Client: The target is a cupin type-2 domain-containing protein from a Berkelbacteria bacterium, possibly just one domain of it. Its sequence is: MAKKKKDDRNGNHYYFGELGENPHGISYVRATTDQKLDVEPRHYSKTGYKYFLVLEGALEIEVGGQSISVDSSRVLMVEPGEVHRVTRMVESPCTFIVCGTIKDSTGADKVILHS

My starting design is a 92-residue minibinder: DEEEWERRMVETTKRFLKALKRFEKALKKGKKASVSDIKDIARAKQELQRLAAERGNEEFTNKLSPAHSGVNKITLNKKTRVIDFEEIAEPQ

Computed backbone of the complex, before any changes:
Amino acid sequence: MAKKKKDDRNGNHYYFGELGENPHGISYVRATTDQKLDVEPRHYSKTGYKYFLVLEGALEIEVGGQSISVDSSRVLMVEPGEVHRVTRMVESPCTFIVCGTIKDSTGADKVILHS
Amino acid sequence: DEEEWERRMVETTKRFLKALKRFEKALKKGKKASVSDIKDIARAKQELQRLAAERGNEEFTNKLSPAHSGVNKITLNKKTRVIDFEEIAEPQ
Repeated sequence: MAKKKKDDRNGNHYYFGELGENPHGISYVRATTDQKLDVEPRHYSKTGYKYFLVLEGALEIEVGGQSISVDSSRVLMVEPGEVHRVTRMVESPCTFIVCGTIKDSTGADKVILHS
Repeated sequence: DEEEWERRMVETTKRFLKALKRFEKALKKGKKASVSDIKDIARAKQELQRLAAERGNEEFTNKLSPAHSGVNKITLNKKTRVIDFEEIAEPQ
């Protein structure tokens, strides 16, 4: 099994599955001060829930226009339709998992906003 | 070895998600969260941290001392959709 490299489309570091694949719908990401976090445009999921589980360090995530700091003491849940994005690494190194209730292997559940 | 680590990470994340969904569903219905679900969430999160340390550096592993195995209080903030894990003075 090959370790997954950064997904250049989103800048995520995927550690499960083959390069360019996410068969489990789970992203395991480790970022340091010398790496950009995956800073996405605002987006939402049509039907799936998304959870941000921080194992080490801290992230800032914008949800519904509100900035929320997430560290290992908390889990952020994003409901379907909630516009969000990861905005920065608050505390490094940051190790976190992003997982959801659907695999969305085609990317059809994700809606990207341009504003 | 690396295949086993990945398998354990994926399986533990799935257990975490299942337990968290049961916890959340109970609270949304105005019920008390199951003690077993709270323990499942805490244990799965702790195991994920332990697994991450196995692949990380030794310093990260040392900082996951037995104190991290302490009791976590878990609350849901419906306004912010945050599920907080707290280490509080609960009976050992």

Where does it sit on the target?

Consultant: On a surface of strands and neighboring loops. Its first helix lies across target F16, I26, Y28 and Y51, its second meets target L53, L55 and I97, and its second strand pairs with target S73, V75 and M77. None of these binders has been made or tested, so every structure and binding effect is a prediction.

Client: Would the mutant with E3→M, K45→D, A52→V and I83→M be a stronger or a weaker candidate?

Consultant: Far weaker, it seems, with no reliable pose predicted. In the starting design, binder K45 rests on target L53 and hydrogen-bonds to the S72 backbone. Binder A52 touches target Y28, binder I83 pairs with target V75, and binder E3 is peripheral. Aspartate is probably too short to do the lysine's job, but no substitution can be blamed individually.

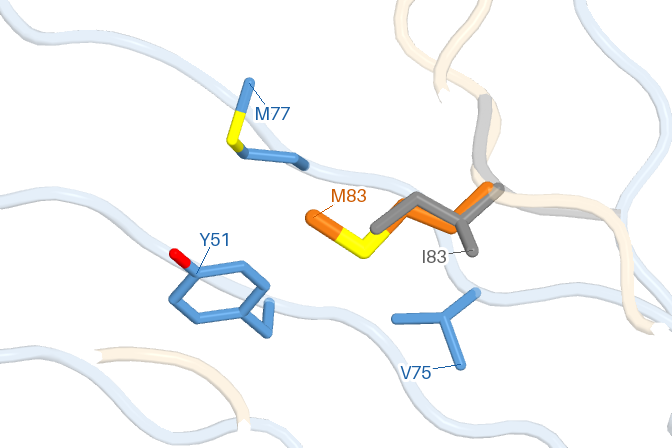
I83→M near target Y51, V75 and M77, with the old side chain gray, the new one orange and target residues blue. Each close-up shows one of several predicted models, with close polar atoms joined by dashes; the text goes by what most predictions agree on, which may be fewer bonds.

Client: Does R81→K outperform the parent sequence at binding?

Consultant: No, they are predicted to perform alike. Both residues keep the strand's backbone hydrogen bond with target M77. Arginine leans on target E82, while lysine lies against M77 and forms a salt bridge with E79. Either positive side chain seems to suit this acidic corner. The starting design remains the parent sequence.

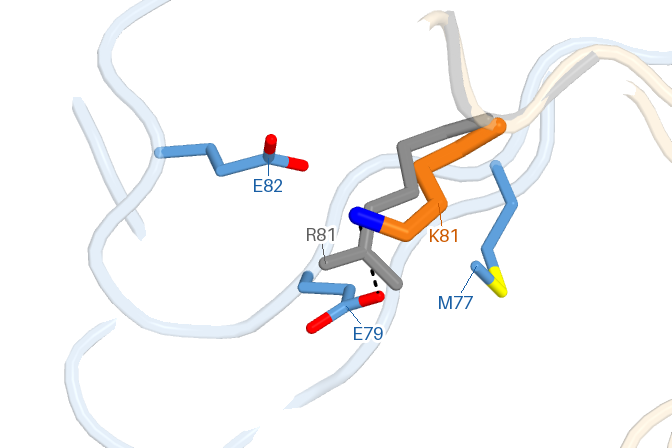
R81→K near target M77, E79 and E82.

Client: How does M9→E with K28→I compare in affinity?

Consultant: It falls far short in the prediction, and its placement is uncertain. Binder M9, on the first helix, nestles against target F16 and Y28, whereas binder K28 only grazes target Y49 and E79. Burying a charge against aromatic rings is the likelier problem, though the pair is not separated.

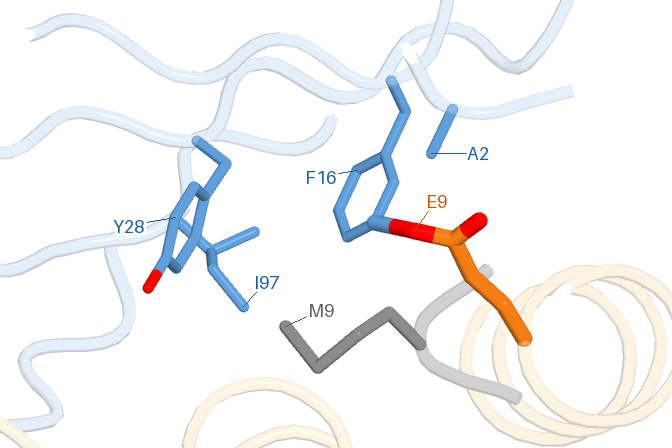
M9→E near target F16, Y28 and I97.

Client: After M9→K, T80→K, V82→E and F85→Y, how well does it bind?

Consultant: Probably much less well, with no dependable pose. Binder position 9 again receives a charge. Binder T80 hardly meets the target, but binder V82 lies against target R74 and binder F85 covers target S73 to V75. Added polarity on both helix and strand may spoil the packing.

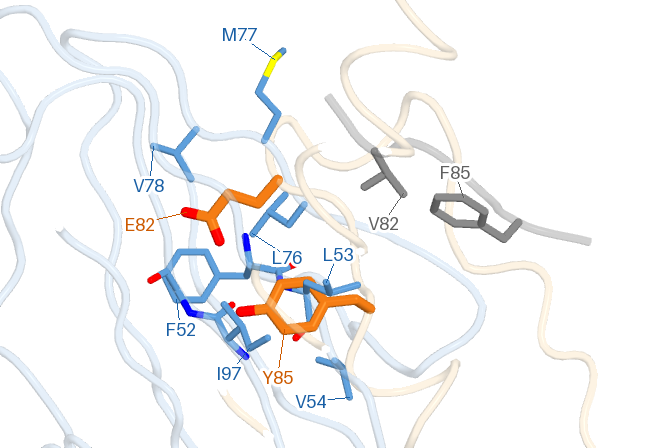
F85→Y and V82→E laid onto the earlier design's pose, near target L53, L76 and M77.

Client: Is V10→A with K45→R a stronger or a weaker candidate?

Consultant: Much weaker, it seems, and the model cannot place it with confidence. Binder V10 fills space against target F16 and H24, which alanine would partly vacate. Arginine keeps binder K45's charge, but its broad tip may fit poorly between target L53 and S72. Either could be responsible.

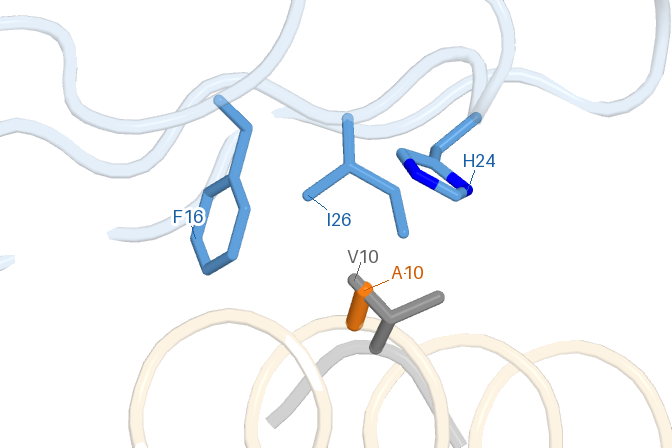
V10→A near target F16, H24 and I26.

Client: Does combining F16→L, L20→N, E24→W and K45→I outperform the parent sequence?

Consultant: No, it is predicted to underperform badly, without a settled pose. In the parent sequence, binder F16 sits on target L53 and V75, while binder L20 rests on target Y51 and binder E24 hydrogen-bonds to it. The mutant shrinks one hydrophobic side chain, makes another polar, and replaces two hydrogen-bonding residues, which may together be too much.

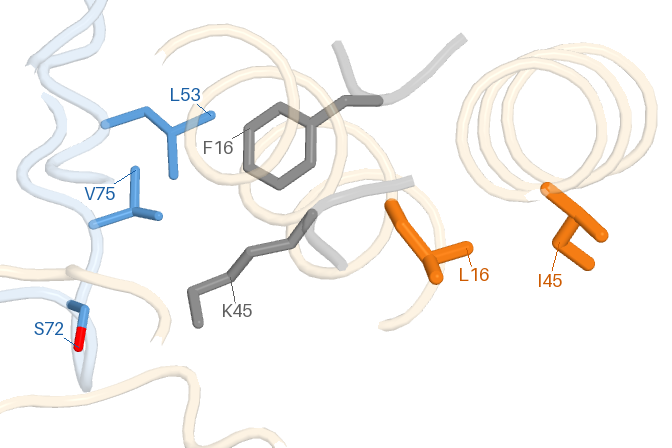
K45→I and F16→L laid onto the earlier design's pose, near target L53, S72 and V75.

Client: How does the affinity compare with D84→S and F85→M?

Consultant: The prediction matches the parent sequence closely. Serine gives up binder D84's salt bridge with target R74, while methionine keeps the backbone bond to target S73 and the packing on S73 and V75. This end of the strand may depend more on backbone pairing than on particular side chains. Neither substitution is kept.

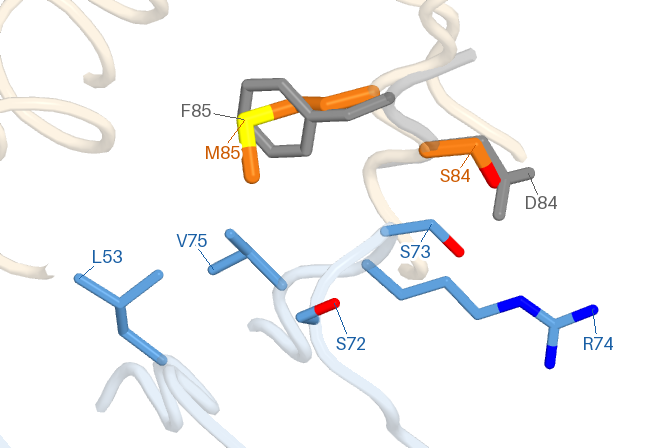
F85→M and D84→S near target S73, R74 and V75.

Client: How well does it bind after K14→R and N57→L?

Consultant: Probably about as well as before. Binder K14 only brushes target H24 and I26, whereas arginine lies on I26 and hydrogen-bonds to the H24 and G100 backbones. Binder loop position 57 loses a faint touch on target R30, and binder F60 leaves target E56. Gains and losses may cancel, and the parent sequence stays.

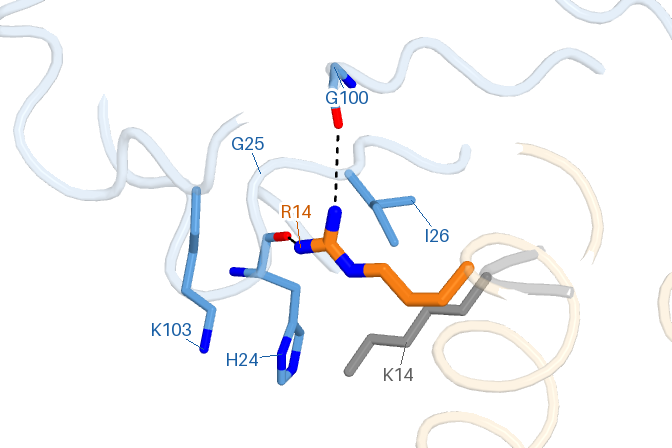
K14→R near target H24, I26 and G100.

Client: Would M9→S with V10→A make a stronger or a weaker candidate?

Consultant: Far weaker, it seems, with no trustworthy pose. These binder neighbors both cover target F16, and shortening them would leave that ring and target Y28 poorly covered. No charge is added, which suggests that hydrophobic bulk itself matters here.

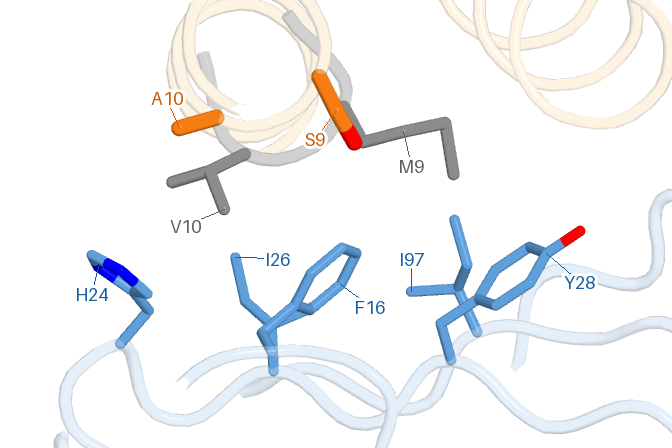
V10→A and M9→S laid onto the earlier design's pose, near target F16, H24 and Y28.

Client: Does E6→D outperform the parent sequence?

Consultant: Yes, it is predicted to. Binder E6, early in the first helix, just lies against target F16. Aspartate keeps that contact and also meets target Y14, with a hydrogen bond. The shorter side chain apparently positions the same charge better. This mutant becomes the parent sequence.

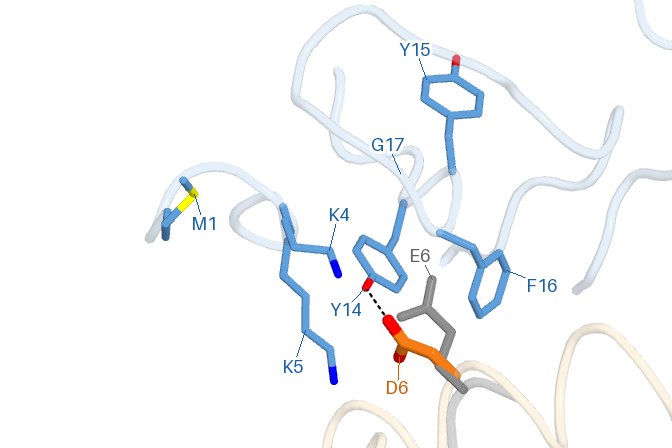
E6→D near target Y14 and F16.

Client: How does a mutant with M9→F, K28→L, K45→E and N57→Q compare in affinity?

Consultant: It falls far short in the prediction. Phenylalanine keeps the contacts with target F16 and Y28 and adds I97, and glutamine only skims the target. However, binder position 28 loses the hydrogen bond it now makes to target Y49, binder position 45 loses its bond to target S72, and binder L48 slips off target L55. Those losses may outweigh the extra packing, or the larger ring may itself displace the helices.

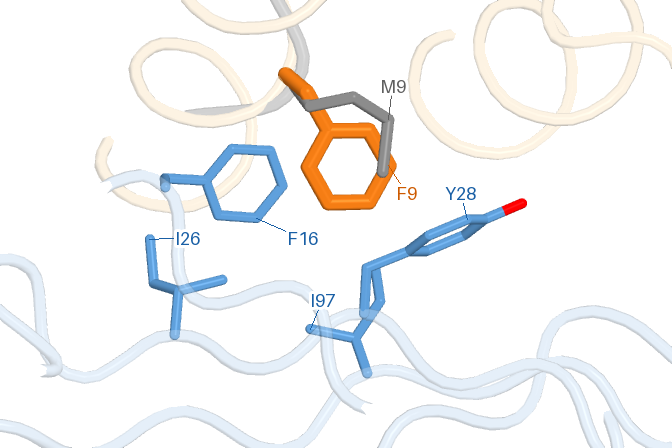
M9→F near target F16, Y28 and I97.

Client: After L48→F, Q49→I, T80→F and I83→D, how well does it bind?

Consultant: Probably far less well, and no clear pose emerges. On the second helix, binder L48 fits against target L55 and I97, and binder Q49 hydrogen-bonds to the L55 backbone. Phenylalanine may crowd that spot, and isoleucine cannot make the bond. Aspartate also favors strands less than binder I83 does, so there are several plausible causes.

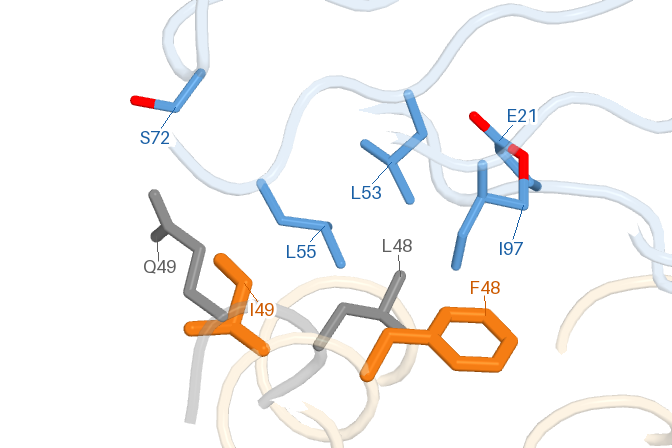
L48→F and Q49→I near target L53, L55 and I97.

Client: Is K21→R with T80→L a stronger or a weaker candidate?

Consultant: Stronger, the prediction suggests. Binder K21 reaches only target T101, whereas arginine also lies against Y49 and Y51 and hydrogen-bonds to Y51. Its flat, charged tip suits tyrosines. Leucine at binder loop position 80 remains marginal, though nearby binder L76 and R81 gain packing on target M77 and V63, respectively. Arginine looks the likelier contributor, but both substitutions enter the parent sequence together.

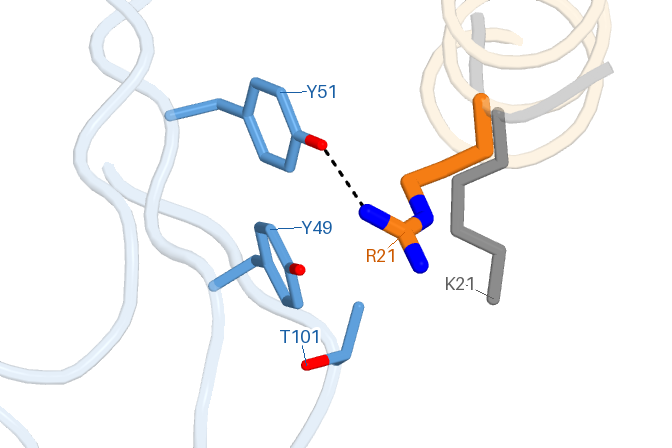
K21→R near target Y49, Y51 and T101.

Client: Does the mutant with R21→Q, E24→D, R55→E and R81→E outperform it?

Consultant: No, it is predicted to underperform. Glutamine retains only target T101, and aspartate loses binder E24's hydrogen bond to target Y51. Binder position 81 trades a salt bridge with target E82 for likely repulsion. Binder E55 gains a hydrogen bond to target Y28, apparently too little to compensate.

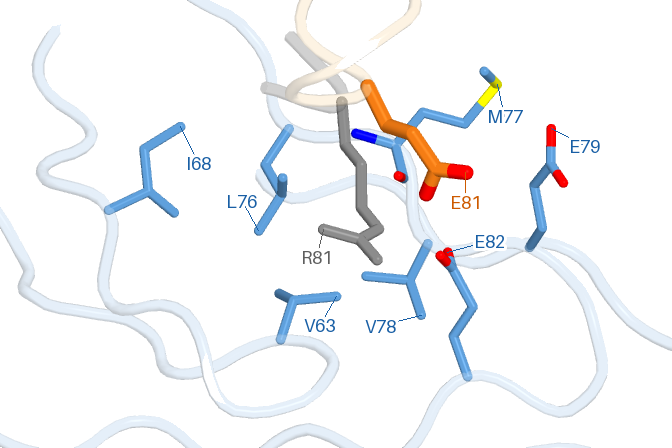
R81→E near target M77, E79 and E82.

Client: How does the affinity compare with R21→N, A52→P, R55→Q and V82→M?

Consultant: It falls short in the prediction. Asparagine still hydrogen-bonds to target Y51 but no longer lies on either tyrosine. Proline still touches target Y28 but may distort the second helix, where binder L48 loses target L55 and binder Q49 loses its hydrogen bond. Glutamine makes no lasting contact, and methionine's extra reach to target I68 does not rescue the mutant.

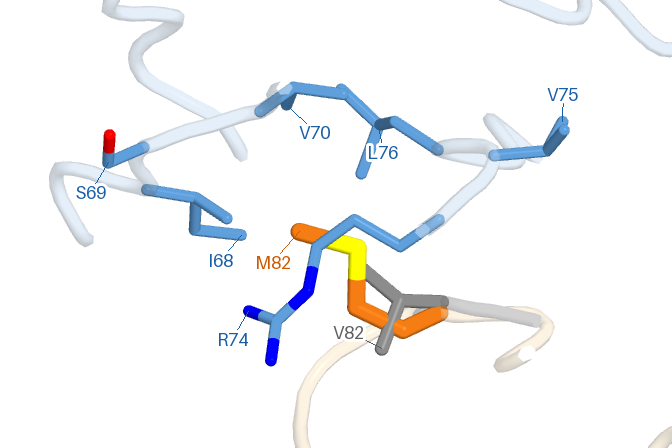
V82→M near target I68, R74 and L76.

Client: After A52→D, G56→N, K79→D and V82→T, how well does it bind?

Consultant: Probably better than before. Binder A52 merely touches target Y28, while aspartate hydrogen-bonds to it and also meets L55 and T95, despite the like charge of nearby target E56. Binder G56 has no lasting contact, but asparagine hydrogen-bonds to target R9, Y28 and R30. Threonine, well suited to strands, adds target V75 to valine's contacts with R74 and L76, and binder D79 just grazes target Q66. The new hydrogen bonds plausibly explain the gain, though none is isolated. All four substitutions are kept.

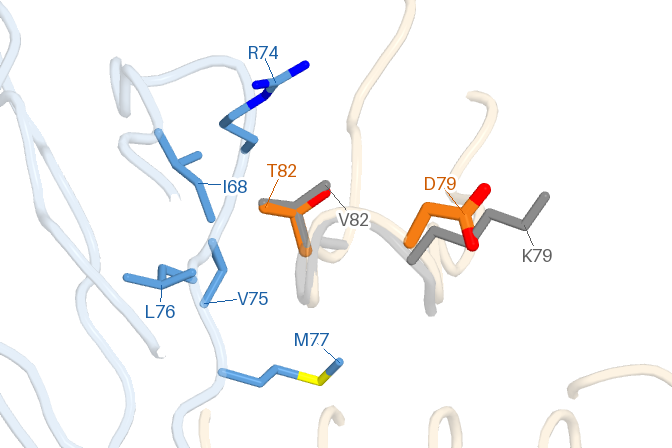
V82→T and K79→D near target R74, V75 and L76.

Client: Which design is best overall?

Consultant: That mutant, which carries E6→D, K21→R, A52→D, G56→N, K79→D, T80→L and V82→T. Its interface is modelled with confidence, and it is predicted to bind far better than the starting design: DEEEWDRRMVETTKRFLKALRRFEKALKKGKKASVSDIKDIARAKQELQRLDAERNNEEFTNKLSPAHSGVNKITLNKDLRTIDFEEIAEPQ

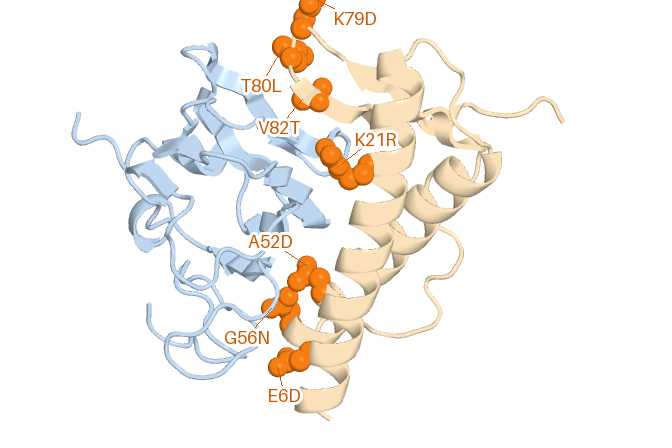
The final complex, with the target pale blue, the binder pale orange and side chains that differ from the start as orange spheres.

Client: What does this target want from a binder?

Consultant: The predictions favor a hydrophobic center, with binder M9, V10, F16, L20 and L48 covering target F16, Y28, Y51, L53, V75 and I97. They also favor backbone pairing from binder positions 81, 83 and 85, with a positive side chain at 81 and some freedom at 84 and 85.

Around that center, they favor polar side chains of the right length: binder D6 for target Y14, binder R21 and E24 for target Y51, and binder D52 and N56 around target Y28 and R30. Only D6's benefit is shown by a single substitution.

They argue against charged or small residues at binder position 9, shrinking binder V10 or R21, proline in the second helix, and an acid facing target E82. Binder K45 also seems worth keeping, since every mutant replacing it is predicted to do far worse, although always alongside other substitutions.